# Editing an antibody against PurS

A glutamate sits on a helix of bacterial PurS, a subunit of phosphoribosylformylglycinamidine synthase, just ahead of a loop bearing proline, valine and isoleucine. This was the site for an antibody Fv.

Target sequence: MPQVVVDVVLKPEISDPQGQAVLGALGRLGHTQVTGVRQGKHFVLDVEGSLSRADLEQIAETLLANPVIEDVELHLPTD

Starting design: VH: EVQLQQSGPVLVKPGASVKISCKASGYTSKSKLVHWVRQSNGKSLEWIGRIFSGTGNTSYKHNFKDKASLTVDKSSSTAYMELHSLTSEDSAVYYCARLWVVYWGQGTTLTVSS VL: QAVVTQESALTTSPGETVTLTCRSSTGAVTYGQTFNWVQEKPDHLFTGLIAGDTYRLPGVPARFSGSLIGDKAALTITGAQTEDEAIYFCALTYGTPAVFGGGTKLTVL

Modelled complex:
Amino acid sequence: MPQVVVDVVLKPEISDPQGQAVLGALGRLGHTQVTGVRQGKHFVLDVEGSLSRADLEQIAETLLANPVIEDVELHLPTD
Amino acid sequence: EVQLQQSGPVLVKPGASVKISCKASGYTSKSKLVHWVRQSNGKSLEWIGRIFSGTGNTSYKHNFKDKASLTVDKSSSTAYMELHSLTSEDSAVYYCARLWVVYWGQGTTLTVSS
Amino acid sequence: QAVVTQESALTTSPGETVTLTCRSSTGAVTYGQTFNWVQEKPDHLFTGLIAGDTYRLPGVPARFSGSLIGDKAALTITGAQTEDEAIYFCALTYGTPAVFGGGTKLTVL
């Protein structure tokens, strides 16, 4: 089945508490060269037929991402 | 930031239809989702429905599906809500909102009076 | 569908810390669904305060903060001011339909 990928990340200006917790743990383990950690969500959609970019934007804004605080990157199947 | 300018107050008789406009200005927004909400007599807010301007796709709360019709004009960045078969119970202040009801228009007062 | 419940009214005094709560009948909110907080002041002035449960919008005073406490969303005003007297709505969003709470009338005396 064709797969569509939607990546969702916090905007750079938005604090990431989970990333900060990981960064703290890395420091305690001695990995002090790591100066930042940010995490995001990766959605893989198995699609019968096709979805337009407009359809994907609608899915992302209505269900997958909060556009106030998150950025979305869409990856459509190439062929 | 995002500014939403709605059309002015409307006074109509029962049975009429009205069309309320909501124009986004002052900033380009990546968000294409427009919500419509009403507040009757200073009471709680009711979500009416939403339209995604990129596809024209609409979704309505069940009790509004025969009352409201949502459209957009992408060239003018203007969303519209048409309200049908008005009764005095439809008198309210109607709002458009974006970014999941974070940014609000100034409201449009609708009065339905015999 | 979901019912969102808020306190109907709260009273505080200038300088005090007050917390407003908001709960969905469907329980804990997933990442795809969050509470947003908006303030209604006289003449139907609606201003967004908090999005995504915790993120304070640009221009909103730092005394406003959002959090999750168990299965509830909370809006905390640390050092309330007289201009904070308003009606505060929460909304469960990013699932359809958007669901508003009944609003909390905050009085600052």

Every structure and effect on binding here was computed rather than measured. Numbering runs sequentially along each chain, not by an antibody scheme. Each trial edited the incumbent, the best design so far.

## Heavy-chain G54R + L99F, light-chain G32N + T96L

The starting design had no reliable pose from which to read contacts. These edits were predicted to tighten binding, and were kept.

Heavy-chain R54 lay against target A54 and formed a salt bridge with E57, while heavy-chain F99 covered the target's hydrophobic P67 and V68. Light-chain N32 hydrogen-bonded to target K41 and the L63 backbone; light-chain L96 found no steady partner. The matching chemistry plausibly helped, though no edit was isolated.

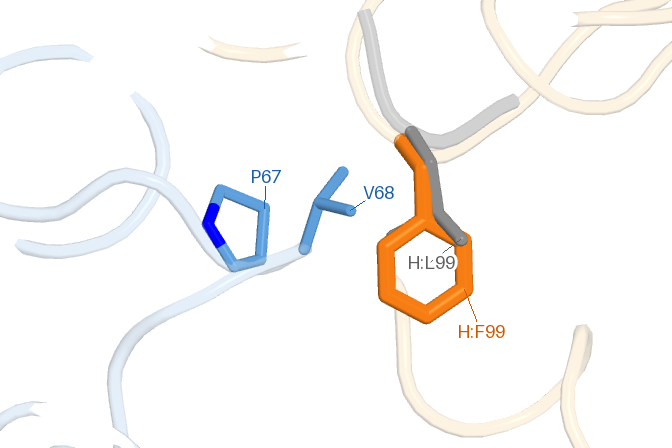
Heavy-chain L99F, old side chain gray and new orange, beside target P67 and V68 in blue. In every panel, a dashed line is a polar contact in that particular model; the text counts only contacts that most of the models share.

## Heavy-chain K32Y, light-chain Y31E

Heavy-chain K32 had hydrogen-bonded through its backbone to target E61, and light-chain Y31 had leaned on target F43. The prediction was a far worse binder, with no dependable pose. A carboxylate probably suits that phenylalanine poorly, but either edit could have been responsible.

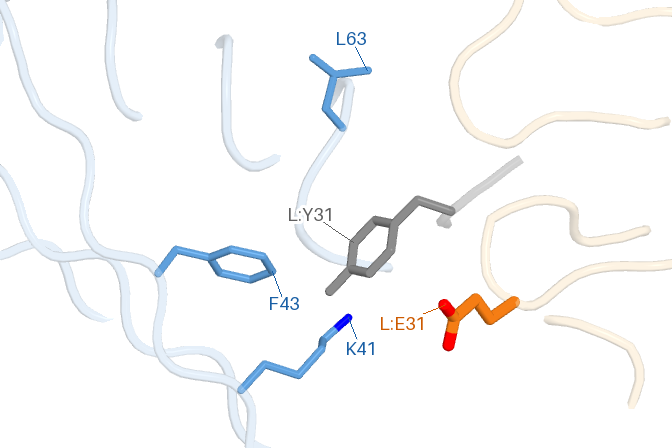
Light-chain Y31E, overlaid on the incumbent's pose, near target K41, F43 and L63.

## Heavy-chain L33M, light-chain Y55F

Heavy-chain L33 had met target E61 through packing and a backbone hydrogen bond; light-chain Y55 had covered target I14, V68 and I69. The edited antibody was expected to bind much less readily. Its placement became uncertain, which the contacts did not explain for such conservative changes.

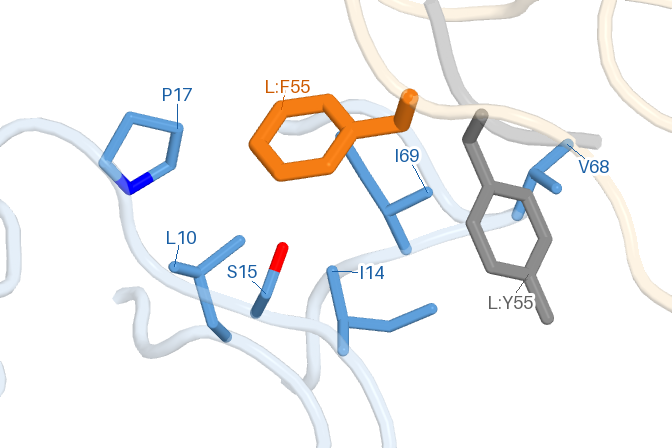
Light-chain Y55F beside target I14, V68 and I69.

## Heavy-chain G56D, light-chain P97G

Neither original residue had touched the target consistently. The pair left predicted binding much tighter and was carried forward.

The replacements made no steady contact either, but heavy-chain T55 now reached target Q58, and light-chain L96 settled against target T62 and L63. Altered loop shape may have positioned these neighbours better.

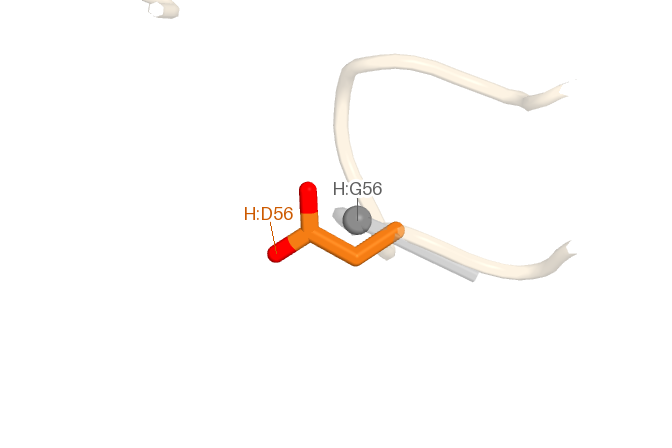
Heavy-chain G56D, with no target residue close enough to draw.

## Heavy-chain F52N

The phenylalanine had lain across target E57, Q58 and E61. Asparagine gave a far worse predicted binder, without a credible pose. These polar helix residues have aliphatic stems, which probably favoured a broad ring over a small amide.

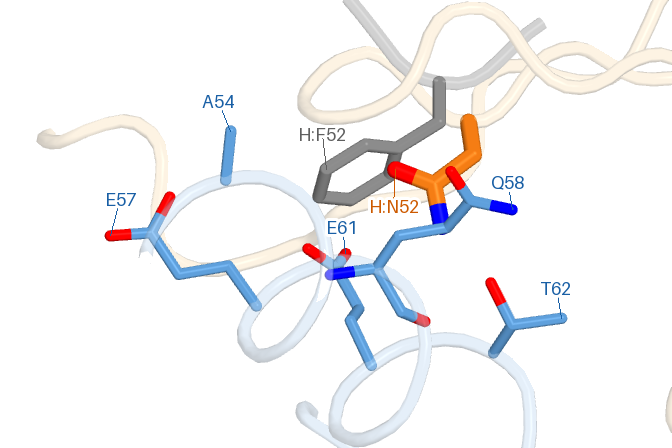
Heavy-chain F52N, overlaid on the incumbent's pose, near target E57, Q58 and E61.

## Heavy-chain S31Y + K32R, light-chain N32S + G95D

All four originals had made hydrogen bonds: heavy-chain S31 and K32 to target E61, light-chain N32 to the target backbone at L63 and L64, and light-chain G95 to that at T62. The antibody was now predicted to bind far less readily. No clear pose remained, perhaps because resized side chains disrupted that network.

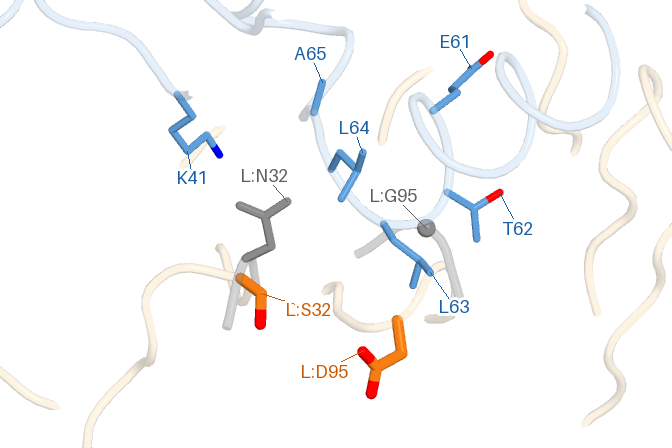
Light-chain N32S + G95D, overlaid on the incumbent's pose, near target T62, L63 and L64.

## Heavy-chain R54H

The arginine had rested on target A54 and paired with E57. Histidine left modelled binding much weaker. It only grazed both residues; being shorter and mostly neutral, it presumably could not replace the salt bridge.

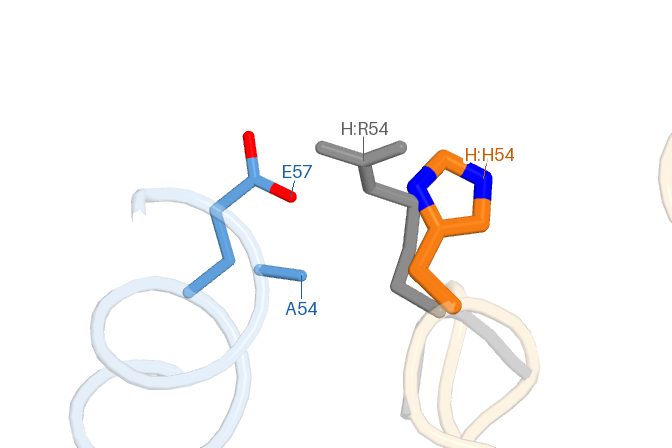
Heavy-chain R54H beside target A54 and E57.

## Heavy-chain R54G + T55S + N57S + F99E

The first three residues had together held target A54, E57 and Q58, and the phenylalanine had covered target P67 and V68. This was computed to be a far worse binder, with no trustworthy placement. Trimming the helix contacts and putting charge against a hydrophobic loop were both plausible causes.

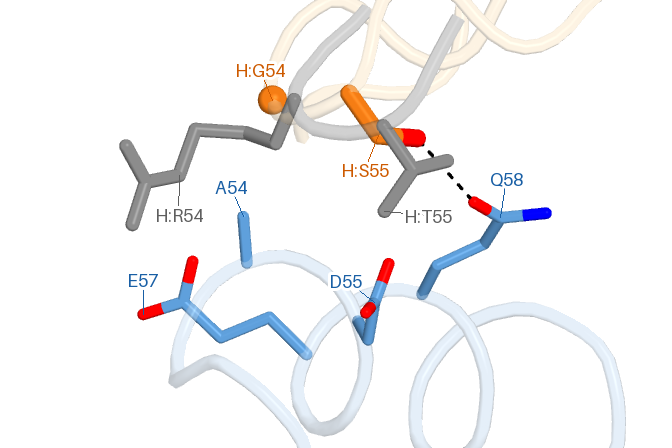
Heavy-chain R54G + T55S near target A54, D55, E57 and Q58.

## Heavy-chain F52Y + R54L + F99K, light-chain L96Y

Heavy-chain F52 and R54 had gripped the target helix around E57, heavy-chain F99 had covered target P67 and V68, and light-chain L96 had met target T62 and L63. The variant was expected to bind less readily.

Heavy-chain Y52 lay along the helix, hydrogen-bonding to target E61 and the E57 backbone, but the other replacements scarcely reached the target. Heavy-chain residues 31 to 33 traded hydrogen bonds and packing at target E61 for a salt bridge, and heavy-chain L33 and W100 picked up target T62. These gains may have cushioned the loss of the arginine.

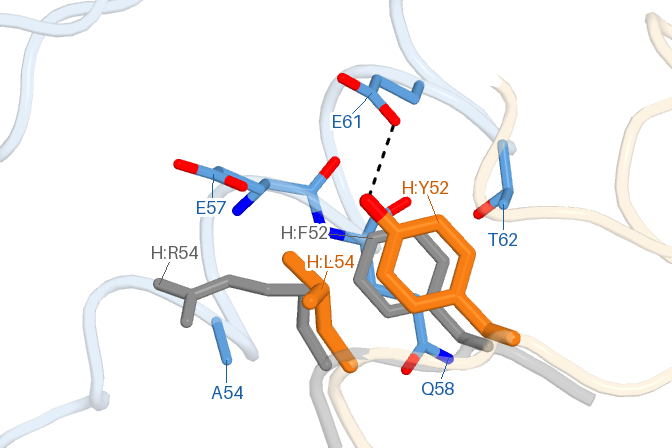
Heavy-chain F52Y + R54L beside target A54, E57, Q58, E61 and T62.

## Light-chain Y94S

The tyrosine had made no lasting target contact. Serine left predicted binding tighter and entered the incumbent. It had no steady partner either, but heavy-chain L33 gained target T62 and light-chain Y31 gained target L63. Removing bulk perhaps let the surrounding loops sit closer.

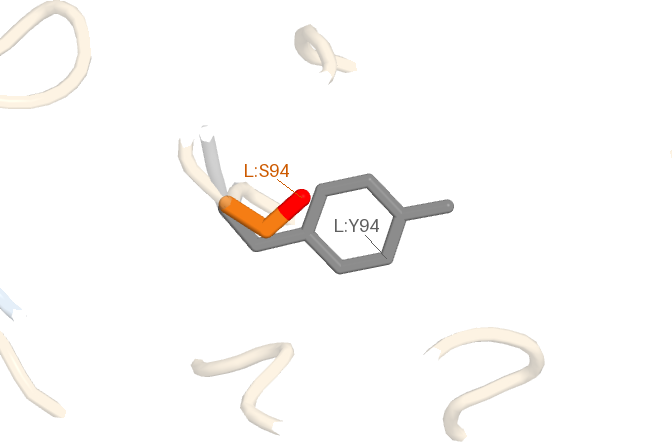
Light-chain Y94S, with no target residue near enough to show.

## Heavy-chain T55S + F99N + W100L, light-chain N32V

Heavy-chain T55 had held target A54 and Q58, while heavy-chain F99 and W100 spanned target A65 through V68. The tryptophan and light-chain N32 had also hydrogen-bonded to the target backbone. The prediction was a far worse binder, lacking a settled pose. Losing two rings and those bonds probably contributed, though their shares were inseparable.

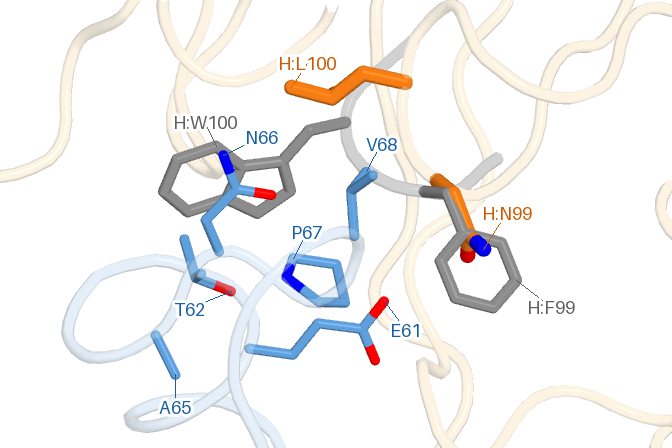
Heavy-chain F99N + W100L, overlaid on the incumbent's pose, near target E61 and A65 through V68.

## Light-chain A51W

This framework alanine had touched target V68. With tryptophan, the antibody was predicted to bind much less readily.

The ring kept that contact and added packing and a hydrogen bond at target N66. However, heavy-chain L33 lost target T62, and light-chain N32 lost its bond to the target's L64 backbone. The extra bulk seemingly bought local contacts by displacing others.

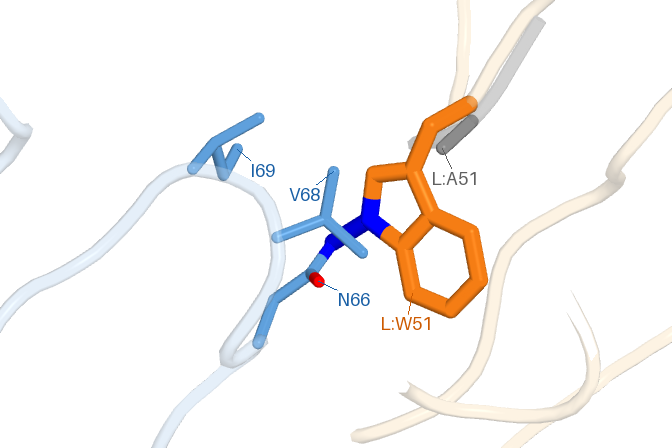
Light-chain A51W beside target N66, V68 and I69.

## Heavy-chain Y27N, light-chain A51I + Y55K + L57H

Heavy-chain Y27 had brushed target K11 and P67. The light-chain trio had bordered target V68, the leucine only faintly, with the tyrosine also covering target I14 and I69. The edits left computed binding far weaker and the pose unresolved. Crowding or charge at this hydrophobic patch could have been responsible.

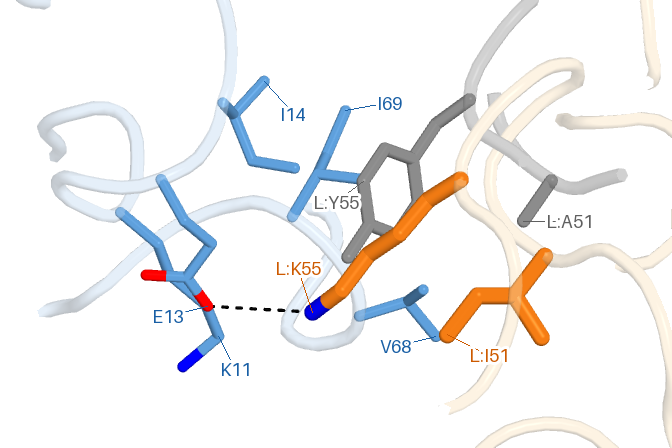
Light-chain A51I + Y55K near target I14, V68 and I69.

## Heavy-chain L33R + T55V, light-chain L57Y + G95R

Heavy-chain L33 had contacted target E61 and T62, and heavy-chain T55 target A54 and Q58. Light-chain L57 had skimmed target V68, while light-chain G95 bonded backbone to backbone with target T62. The result was a far worse predicted binder that could not be placed reliably. Two arginines may have overcrowded the space around target T62.

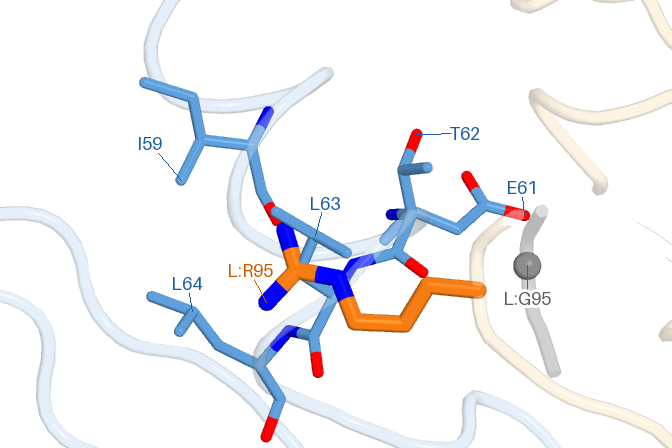
Light-chain G95R, overlaid on the incumbent's pose, near target E61, T62 and L63.

## Heavy-chain T55F, light-chain Y55I

The threonine had touched target A54 and hydrogen-bonded to Q58; the tyrosine had spanned target I14, V68 and I69. The antibody was now expected to bind far less readily.

Phenylalanine kept the packing without the hydrogen bond, isoleucine missed target V68, and heavy-chain F52 slipped off target E61. These losses apparently outweighed a backbone bond from heavy-chain L33 to target E61 and new packing of light-chain L57 against target V68.

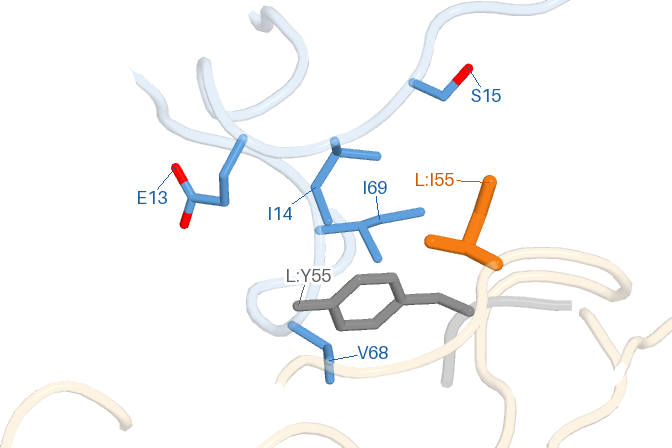
Light-chain Y55I beside target I14, V68 and I69.

## Heavy-chain T55N

The threonine had rested against target A54 and Q58, hydrogen-bonding to the latter. Asparagine left predicted binding about as tight, so the incumbent stayed. It preserved the contacts with target Q58 and exchanged packing at target A54 for a hydrogen bond to D55, seemingly an even trade.

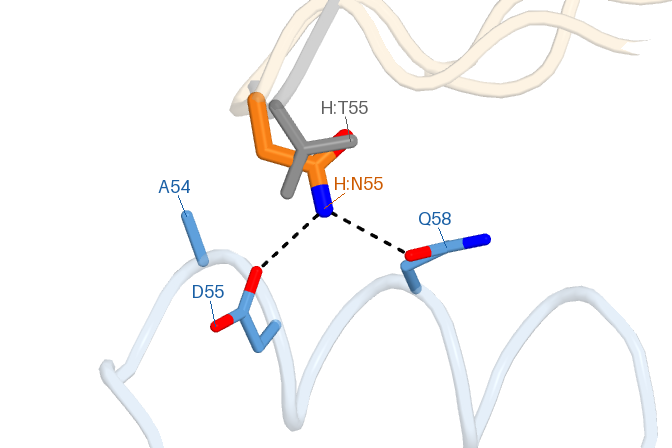
Heavy-chain T55N beside target A54, D55 and Q58.

## Heavy-chain F52L

The ring had stretched over target E57, Q58 and E61. Leucine made a far worse predicted binder, with no convincing pose. Hydrophobicity alone therefore seemed insufficient: leucine and asparagine both lost the pose, whereas the tyrosine-containing variant retained one, suggesting a need for a flat aromatic face.

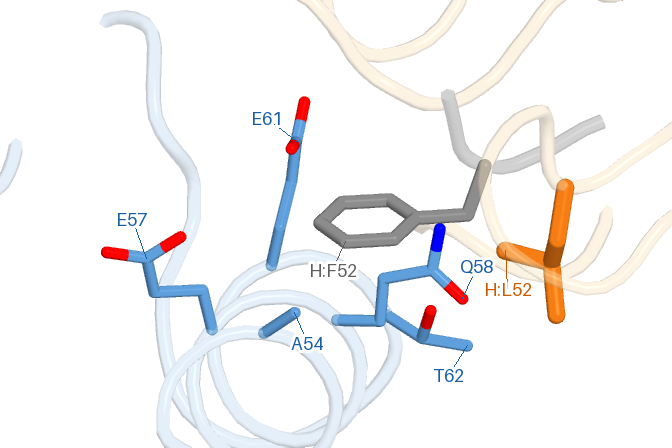
Heavy-chain F52L near target E57, Q58 and E61.

## The resulting design and what PurS wanted

The best design carried heavy-chain G54R + G56D + L99F and light-chain G32N + Y94S + T96L + P97G. It had a confidently modelled interface and was predicted to bind far better than the start.

Final design: VH: EVQLQQSGPVLVKPGASVKISCKASGYTSKSKLVHWVRQSNGKSLEWIGRIFSRTDNTSYKHNFKDKASLTVDKSSSTAYMELHSLTSEDSAVYYCARFWVVYWGQGTTLTVSS VL: QAVVTQESALTTSPGETVTLTCRSSTGAVTYNQTFNWVQEKPDHLFTGLIAGDTYRLPGVPARFSGSLIGDKAALTITGAQTEDEAIYFCALTSGLGAVFGGGTKLTVL

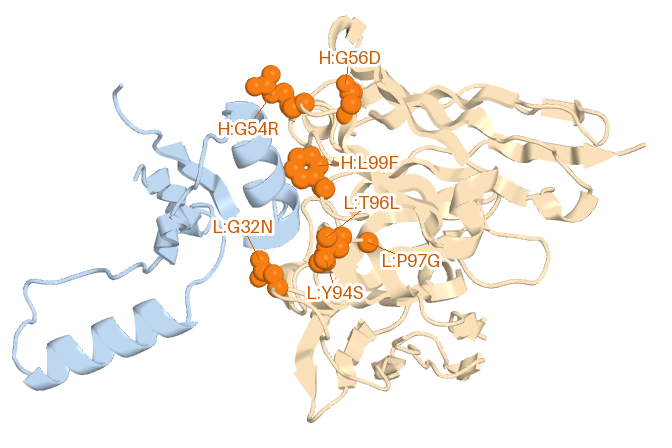
The whole final complex, target pale blue and binder pale orange, with side chains changed from the start as orange spheres.

Along the target helix, the predictions favoured an aromatic ring at heavy-chain 52 and arginine at heavy-chain 54, opposite target E57. Heavy-chain 55 accepted either threonine or asparagine, small hydrogen-bonding partners for target Q58. Single edits supported all three preferences.

On the target's hydrophobic loop, they favoured rings at heavy-chain 99 and 100 and light-chain 55, with alanine at light-chain 51. Between these patches, heavy-chain S31, K32 and L33 held target E61, while light-chain N32 and G95 bonded to the target backbone and light-chain Y31 and L96 packed around target L63. Apart from the alanine, these assignments rested on contacts and combined edits.

The predictions disfavoured shortening the arginine, replacing the helix-facing ring and forcing bulk beside target V68, and probably also charge against the hydrophobic patches. They rewarded some loop edits just outside the interface, apparently because other residues then fitted better.